# A minibinder against a hydroxylase from Actinocatenispora rupis

Target hydroxylase: MPCWAELTCPDPESGAAFYGGVFGWTAYDGTFRRDGLAVAGVRAGEPRWLPYVSTEDVAATAAAVTSAGGTAGEARSDPRGGYAACADPSGARFGVRQPGTLAGAQVVNEFGTVLWADLVTTDLAAADPFYAAVFGWTRRPIDYGDGFLYHEWVSAGRPVAGGREMAAPEPFPPHWMTTLLVADCADTVRRAESLGGAVALPPTPAAVGTYAMVADAQGAAFGVIELIPRFLADMS

Starting binder: DREIKALVRIFRGIMMPFIRRYARRHDISDKEALDEFWDEFEERLLELLSRRFDLDPDIPYRIDRRGNLYRVD

Co-folded model of the target and the binder:
């Protein structure tokens, strides 16, 4: 998954300590790095993990977001380039970034790196025209014949993100969920807790591996997944 | 019941990127790939639900792909 993810957090130094202890990341010039390679962005802000989509023109993209029924914050810049915070019409937050010195993640799909992002929303079919209008994403049609709706969005022939509809008792508003690949889900969760994080969903076995949902010490939520060997082989 | 459906939707969503990659690598449909792993998913989910909701171990439960828990007797 080529999507760039960024953490905003009230205190980036505390964020660096948390993710350093859990994933071995170091923080450098607004990025988290693993073994010197950029994994994700980090900056001050409300505690969230958000996908950031590349654009050649932040102001033009922000205008497109608004025209398509979303909302867009003020265009800003930092050493990594221009950016704007946005939301789709359902209120699911994401960002756009005009790359400066770094085009995006230098490592993905490895242990301790971003694996995937899914939109979790109330009306998945309504999301399609928004992301198509703003980013030119197309939906790969998927029909499993059982009423479960999952969309894969494609850009330039490559899958870039997914989406699913919420079940009725899910307690959160529409959002993007970032999932990181880990070697050992239970151990990752234990380390996150010991560093002040919280467990939203304990390590739970599934057919593809073991999944958990945690929040860092400042409240930013993310998913972690340990994959069984046959799915790990498919990552390469 | 509503909680069970929510869990099924969450885990189906989590599985989908990997099921899609598996289907693509093995040149089968997404449905065929999901079907291949459904019994194991159902088994693990029933184990969790049995503990969480104290399901009667003498009743043969199944979970359909929409998250409906039903008896097979």
């Amino acid at each position: 998954m080529p999507c760039w993810a960024e953490l905003t957090c009230p205190d980036p130094e505390s964020g660096a300590a948390f993710y350093g202890g859990v994933f071995g990341w170091t923080a450098y010039d607004g990025t988290f790095r693993r073994d010197g390679l950029a994994v994700a962005g980090v900056r001050a802000g409300e505690p969230r993990w958000l996908p950031y989509v590349s654009t050649e023109d932040v102001a033009a993209t922000a205008a497109a977001v608004t025209s398509a029924g979303g909302t867009a914050g003020e265009a800003r810049s930092d050493p990594r380039g221009g950016y704007a915070a946005c939301a789709d019409p359902s209120g699911a937050r994401f960002g756009v970034r005009q790359p400066g010195t770094l085009a995006g993640a230098q490592v993905v799909n490895e242990f301790g790196t971003v694996l995937w992002a899914d939109l979790v929303t109330t009306d998945l079919a309504a999301a399609d025209p928004f992301y198509a209008a703003v980013f030119g994403w197309t939906r790969r049609p998927i029909d499993y014949g059982d009423g479960f709706l999952y969309h894969e969005w494609v850009s330039a022939g490559r899958p870039v993100a997914g989406g699913r509809e919420m079940a009725a008792p899910e307690p959160f508003p529409p959002h993007w969920m970032t999932t990181l690949l880990v070697a050992d889900c239970a151990d990752t969760v234990r380390r996150a807790e010991s560093l002040g994080g919280a467990v939203a969903l304990p390590p739970t076995p599934a057919a593809v591996g073991t999944y958990a949902m945690v929040a860092d010490a400042q409240g930013a939520a993310f998913g972690v997944i340990e994959l069984i060997p046959r799915f790990l082989a498919d990552m390469s | 019941d509503r909680e069970i459906k929510a869990l099924v939707r969450i885990f189906r969503g989590i599985m989908m990127p990997f099921i899609r990659r598996y289907a693509r690598r093995h040149d089968i449909s997404d449905k065929e790939a999901l079907d291949e792993f459904w019994d194991e998913f159902e088994e693990r989910l029933l184990e969790l639900l049995s503990r969480r909701f104290d399901l009667d171990p003498d009743i043969p439960y199944r979970i359909d792909r929409r998250g409906n828990l039903y008896r097979v007797d």

Every structure and binding outcome described here was computed rather than measured.

## The middle of the binder's first helix

The first variant was Ile10→Asp/Arg20→Gln. The binder's Ile10 grazed the target's Arg164 and Glu170, while Arg20 lay against Ile142 and formed a salt bridge with Glu152, close to the like charge of Arg140. Predicted affinity was essentially unchanged, and the starting design remained the baseline. Asp10 paired with the target's Arg164, and Gln20 rested on Ile142, Tyr150 and Glu152. Giving up the charge at position 20 removed an attraction and a repulsion together, which may have roughly cancelled.

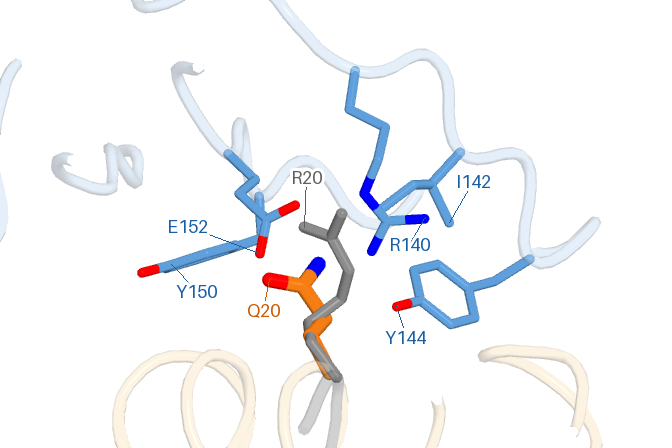
Arg20→Gln beside the target's Arg140, Ile142, Tyr150 and Glu152, with the old side chain gray, the new one orange and target residues blue. Dashes in these pictures mark polar contacts in a single prediction; the text counts only contacts that most of the models share.

Next came Gly13→Val/Asp30→Trp. Gly13 sat just within reach of the target's Asp118, Phe148, Tyr150 and Arg164, and Asp30, in the second helix, leaned on Tyr144. The result was a predicted loss, and the pair was dropped. Val13 pressed against Phe148, Tyr150 and Arg164, and Trp30 covered Ile142 and Tyr144, but the binder's Arg2 left Pro169 and its Phe11 left Tyr211. A branched side chain in place of glycine may have shifted the helix, although either substitution could have been responsible.

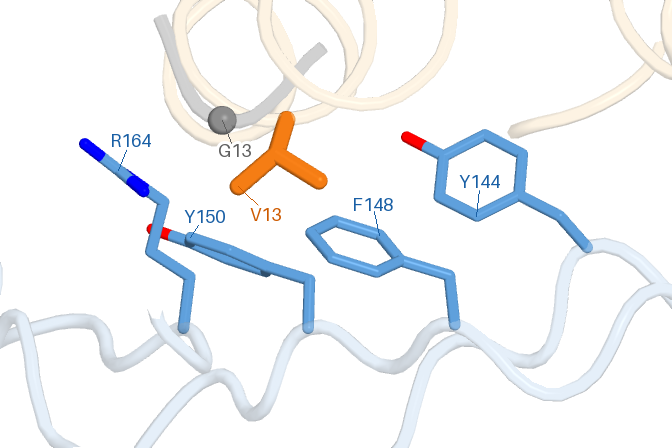
Gly13→Val with the target's Tyr144, Phe148, Tyr150 and Arg164.

## The target's Pro205 loop and the flanks of the site

Arg44→His changed a second-helix residue that rested on the target's Pro205. Predicted affinity was higher, and this variant became the baseline. His44 kept that contact, reached Ala206 and hydrogen-bonded to its backbone, while the binder's Glu40 settled against Ala207. This stretch of loop has no charged side chains, so a compact residue able to bond to its main chain probably suited it better than a long cation.

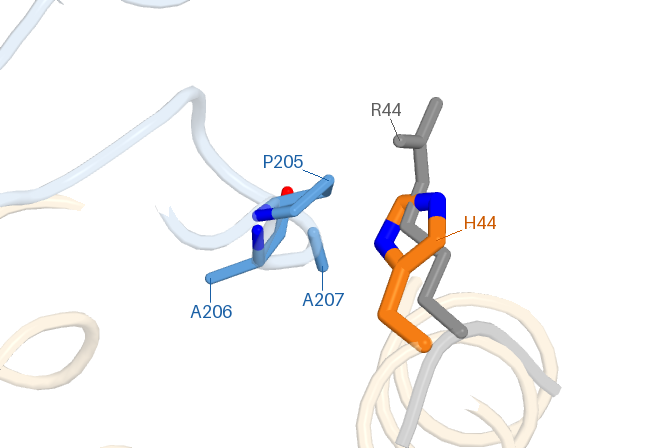
Arg44→His at the target's Pro205, Ala206 and Ala207.

In Arg25→Asn/Arg65→Asn, the first arginine had formed a salt bridge with the target's Asp234 and the second had touched Asp146. The prediction hardly moved, so the baseline stood. Asn25 hydrogen-bonded to Asp234, and Asn65 lay against Phe148. A neutral hydrogen bond seemed an adequate replacement for the ion pair.

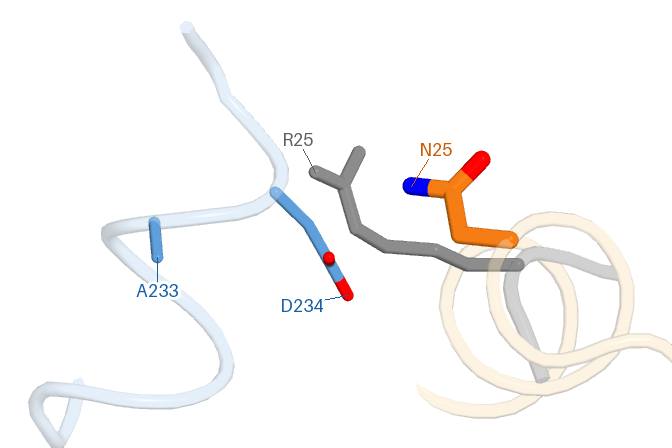
Arg25→Asn near the target's Ala233 and Asp234.

Arg9→Tyr/Arg20→Phe replaced two other arginines. Arg9 contacted the target's Phe148 and Ala167, and Arg20 still sat between the attraction of Glu152 and the repulsion of Arg140. This gave a predicted gain, and both substitutions were carried forward. Tyr9 added Met166 to the contacts of its predecessor, and Phe20 fitted against Arg140, Tyr144, Tyr150 and Glu152. Since glutamine had also removed the charge at position 20 without a net gain, aromatic packing was the likelier explanation, though the contributions of the two rings could not be separated.

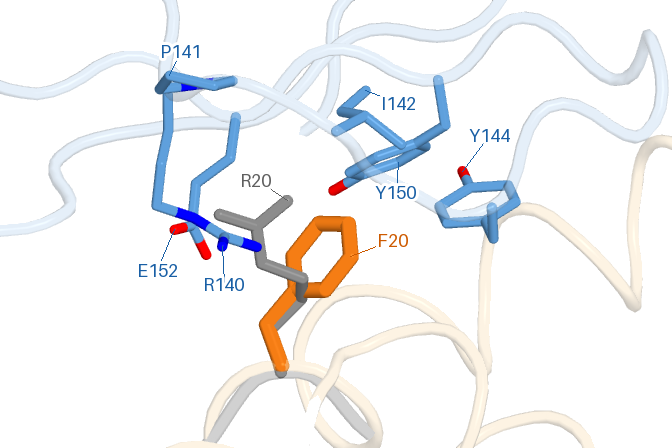
Arg20→Phe among the target's Arg140, Tyr144, Tyr150 and Glu152.

The following variant was Ile14→Val/His44→Gln. Ile14 lay on the target's Tyr211, and in the current baseline His44 contacted only Pro205. Predicted affinity rose, making this the new baseline. Val14 stayed on Tyr211, while Gln44 hydrogen-bonded to the backbone at Ala206 and Ala207. The binder's Leu34 and Trp38 also came against the target's Phe148. A flexible amide plausibly matched the loop backbone better than a rigid ring, but the smaller residue at position 14 may have helped too.

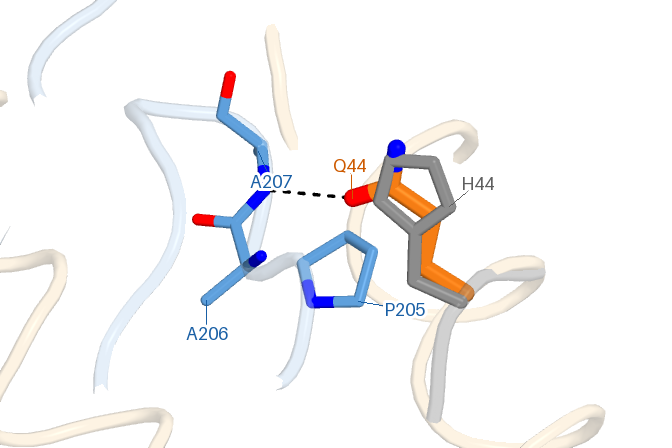
His44→Gln alongside the target's Pro205, Ala206 and Ala207.

## The packing face of the second helix

Leu34→Phe enlarged a binder residue that touched both Tyr144 and Phe148 of the target. On its own it brought a predicted loss and was not kept. Phe34 retained only Phe148, and the binder's Trp38 and Arg65 both lost their hold on that ring. The larger, flatter side chain apparently disturbed a cluster that leucine fitted well.

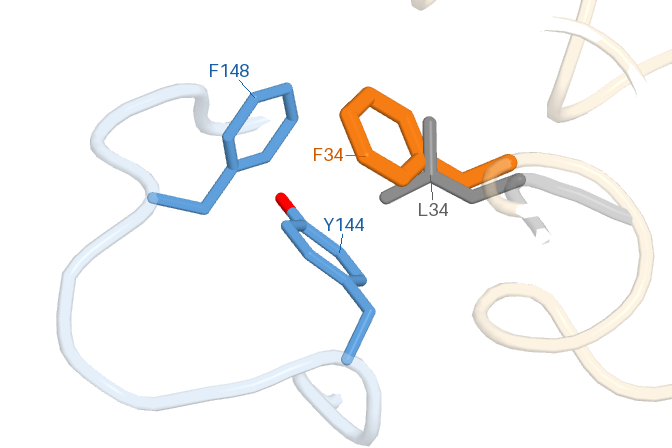
Leu34→Phe beside the target's Tyr144 and Phe148.

The same substitution reappeared in Leu34→Phe/Leu48→Trp, where Leu48 had rested on the target's Thr204. Predicted affinity was far lower, and the baseline was retained. This time Phe34 kept only Tyr144, and Trp48 found no partner beyond Thr204. The binder's Lys31 also came away from Tyr144, and its Lys5 from Ala167. Added bulk at both ends of the helix may have been hard to accommodate, although the contacts did not explain the size of the drop.

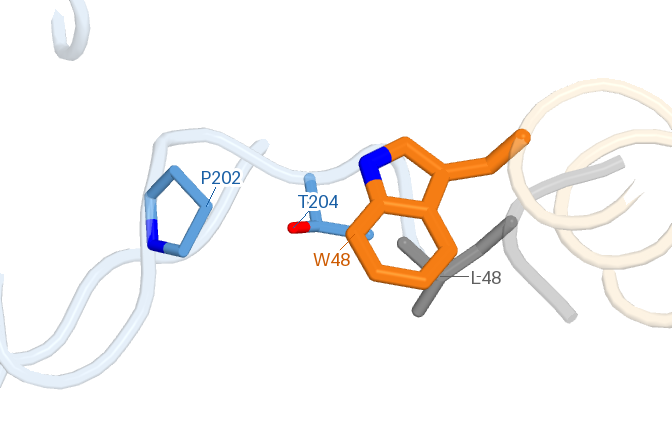
Leu48→Trp near the target's Pro202 and Thr204.

Arg2→Ile/Trp38→Phe altered the binder's N-terminus, where Arg2 lay over the target's Ala168 and Pro169, and the second helix, where Trp38 met Phe148. A predicted loss followed, and neither substitution was adopted. Ile2 reached only Pro169. Phe38 still touched Phe148, but the binder's Arg65 no longer did, and its Arg25 lost the salt bridge to Asp234. The smaller side chains may have covered the target less well, with no way to tell which mattered more.

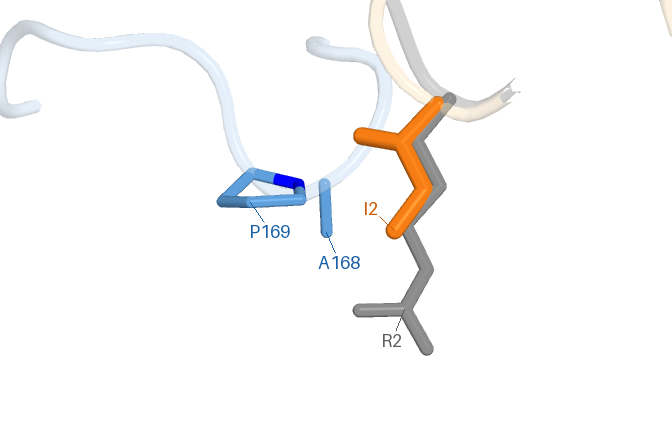
Arg2→Ile at the target's Ala168 and Pro169.

## The surface around the target's Leu201 and Tyr211

In Phe11→Leu/Leu48→Trp, the binder's Phe11 had spanned the target's Leu201, Thr204, Ala206 and Tyr211, and Leu48 shared Thr204 with it. Predicted affinity stayed level, leaving the baseline in place. Leu11 let go of Leu201, while Trp48 spread over Pro202, Thr204 and Pro205 and hydrogen-bonded to the backbone of Pro203. Tryptophan was therefore tolerable here, perhaps because the smaller Leu11 made room or because Leu34 was intact.

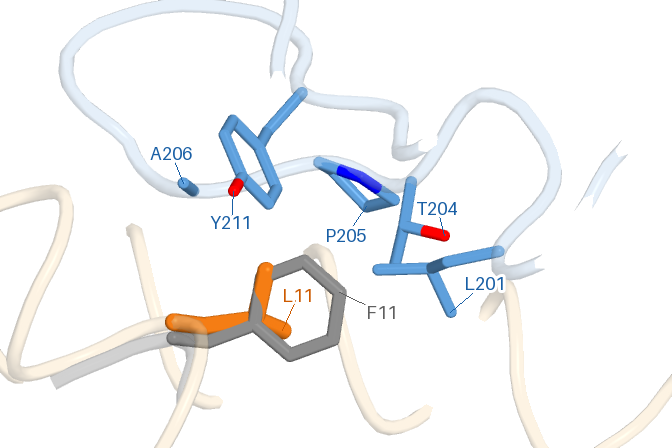
Phe11→Leu with the target's Leu201, Thr204, Ala206 and Tyr211.

Phe11→Leu was then made alone, removing the same ring from that patch. There was again no appreciable predicted change, and Phe11 stayed. Leu11 touched only the target's Thr204 and Ala206, and the binder's Gln44 lost its hydrogen bond to Ala206, while its Phe41 picked up Ala207. An aliphatic side chain seemed sufficient here. The result also suggested that Trp48 had added little net benefit in the preceding variant.

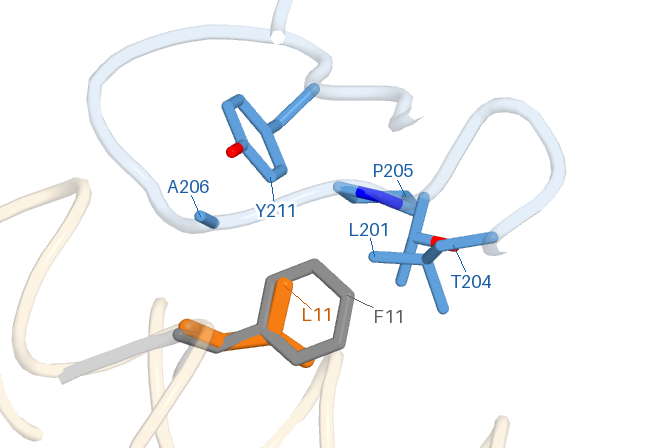
Phe11→Leu as a single substitution, facing the target's Leu201, Thr204, Ala206 and Tyr211.

Ile10→Gln changed a residue that only brushed the target's Arg164, Leu201, Tyr211 and Met213. The variant was predicted to bind about as well as the baseline and was set aside. Gln10 made firmer contact with Arg164. Together with the earlier aspartate, this suggested a loosely held position that accepted polar side chains without profiting from them.

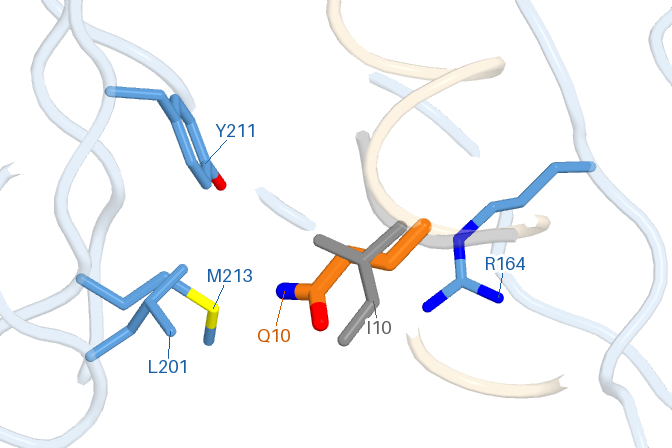
Ile10→Gln among the target's Arg164, Leu201, Tyr211 and Met213.

Ala6→Ile/Ile10→Gln repeated that substitution and enlarged Ala6, which touched the target's Glu170. Neither a gain nor a loss was predicted, so the baseline held. Ile6 added Ala168, whereas Gln10 now skimmed its neighbours much as isoleucine had. The extra contact was probably too peripheral to matter.

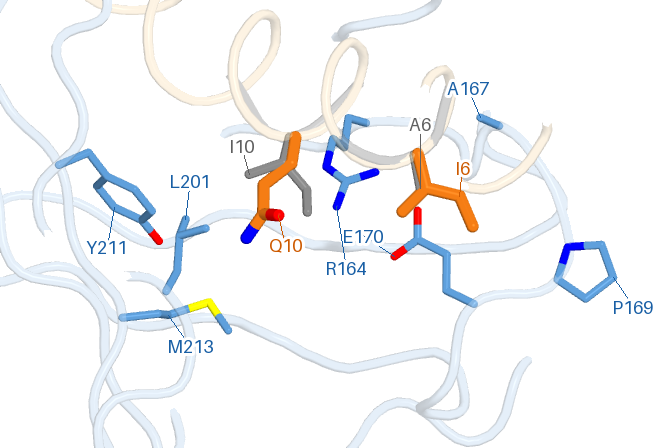
Ala6→Ile/Ile10→Gln with the target's Arg164, Pro169, Glu170 and Tyr211.

## Along the first helix, from the target's Phe148 to Asp234

Arg12→Met/Arg25→Lys involved one binder arginine lying on the target's Phe148 and another paired with Asp234. Predicted affinity was comparable, and the pair was not taken up. Met12 kept Phe148 and added Leu149, and Lys25 preserved the salt bridge, although the binder's Met16 and Phe20 slipped off Tyr144. Position 12 apparently contributed through its aliphatic length more than its charge.

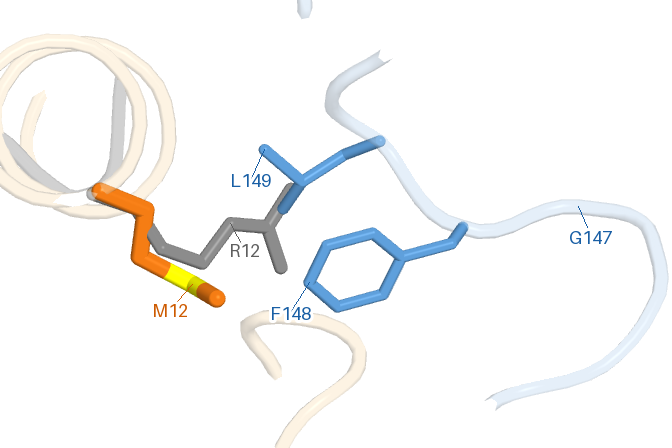
Arg12→Met next to the target's Gly147, Phe148 and Leu149.

Arg21→Gln shortened a side chain that rested on the target's Met235. The outcome was neutral in the prediction, and Arg21 was retained. Gln21 made only glancing contact with Phe231, Asp234 and Met235, which suggested that little had depended on the arginine.

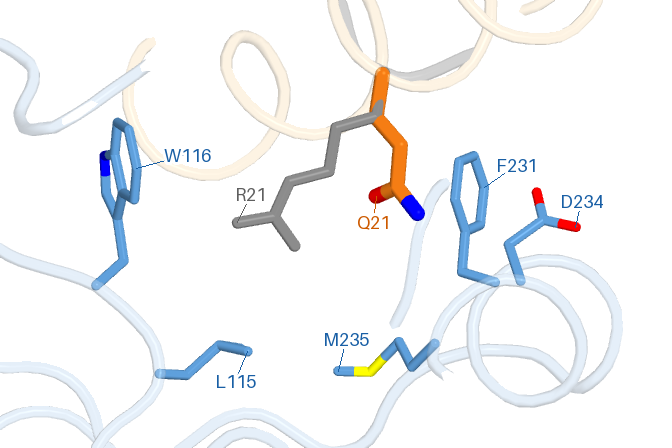
Arg21→Gln near the target's Phe231, Asp234 and Met235.

Pro17→Gly/Leu34→Phe combined the removal of a proline that lay against the target's Trp116 and Tyr150 with enlargement of the leucine on Tyr144 and Phe148. Predicted affinity fell, and the variant was rejected. Gly17 scarcely reached its aromatic partners, Phe34 had no consistent target contact, and the binder's Trp38 again left Phe148. Losing the proline ring may have cost packing, but Leu34→Phe had produced a loss by itself and could account for this one.

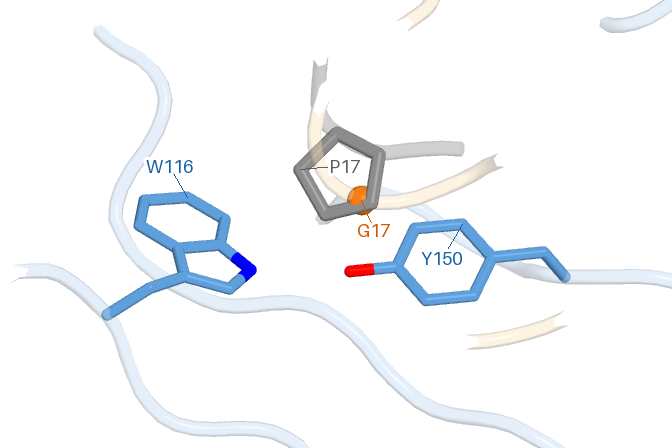
Pro17→Gly facing the target's Trp116 and Tyr150.

## The complex and the target's preferences

The best design overall carried Arg9→Tyr/Ile14→Val/Arg20→Phe/Arg44→Gln. Its predicted affinity was far higher than that of the starting binder, and its interface was modelled with confidence.

Final binder: DREIKALVYIFRGVMMPFIFRYARRHDISDKEALDEFWDEFEEQLLELLSRRFDLDPDIPYRIDRRGNLYRVD

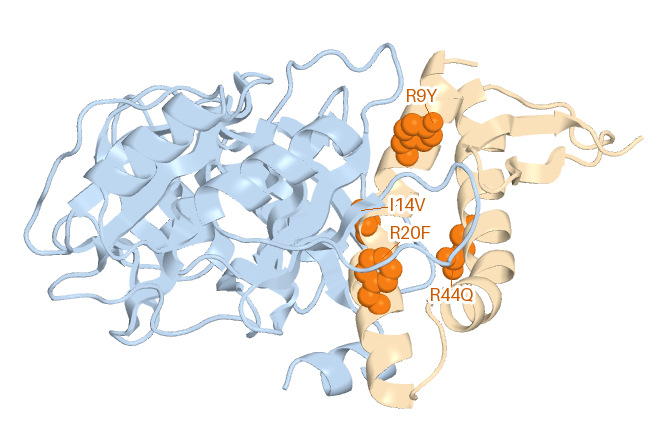
The whole final complex, with the target pale blue, the binder pale orange and side chains that differ from the start as orange spheres.

The predictions favored a largely nonpolar first helix laid across the target's aromatic and aliphatic surface. The binder's Phe18 sat among Leu115, Val208, Ile225, Leu227 and Phe231, Met15 touched Val208, and Met16 met Tyr144, Phe148 and Tyr150. These residues were never varied, so their importance was inferred from contacts alone. Nearby, the binder's Pro17 lay on Trp116 and Tyr150, Val14 lay on Tyr211, and position 11 accepted either phenylalanine or leucine.

The predicted gains came with aromatic rings, introduced together, at binder positions 9 and 20, and with a neutral hydrogen-bonding side chain at position 44 facing the backbone of the target's Ala206 and Ala207. Histidine there was predicted to improve on arginine, and glutamine did better still when paired with Val14. Binder positions 6, 10, 12, 21, 25 and 65 tolerated the substitutions tried, and new or exchanged polar contacts there brought no evident benefit.

The clearest thing to avoid was phenylalanine at binder position 34: every variant containing it was predicted to bind less well, most severely with Trp48. The predictions favored keeping leucine there, against the target's Tyr144 and Phe148. More tentatively, because they were changed only in pairs, they favored leaving the binder's Arg2, Gly13, Pro17, Asp30 and Trp38 as they were.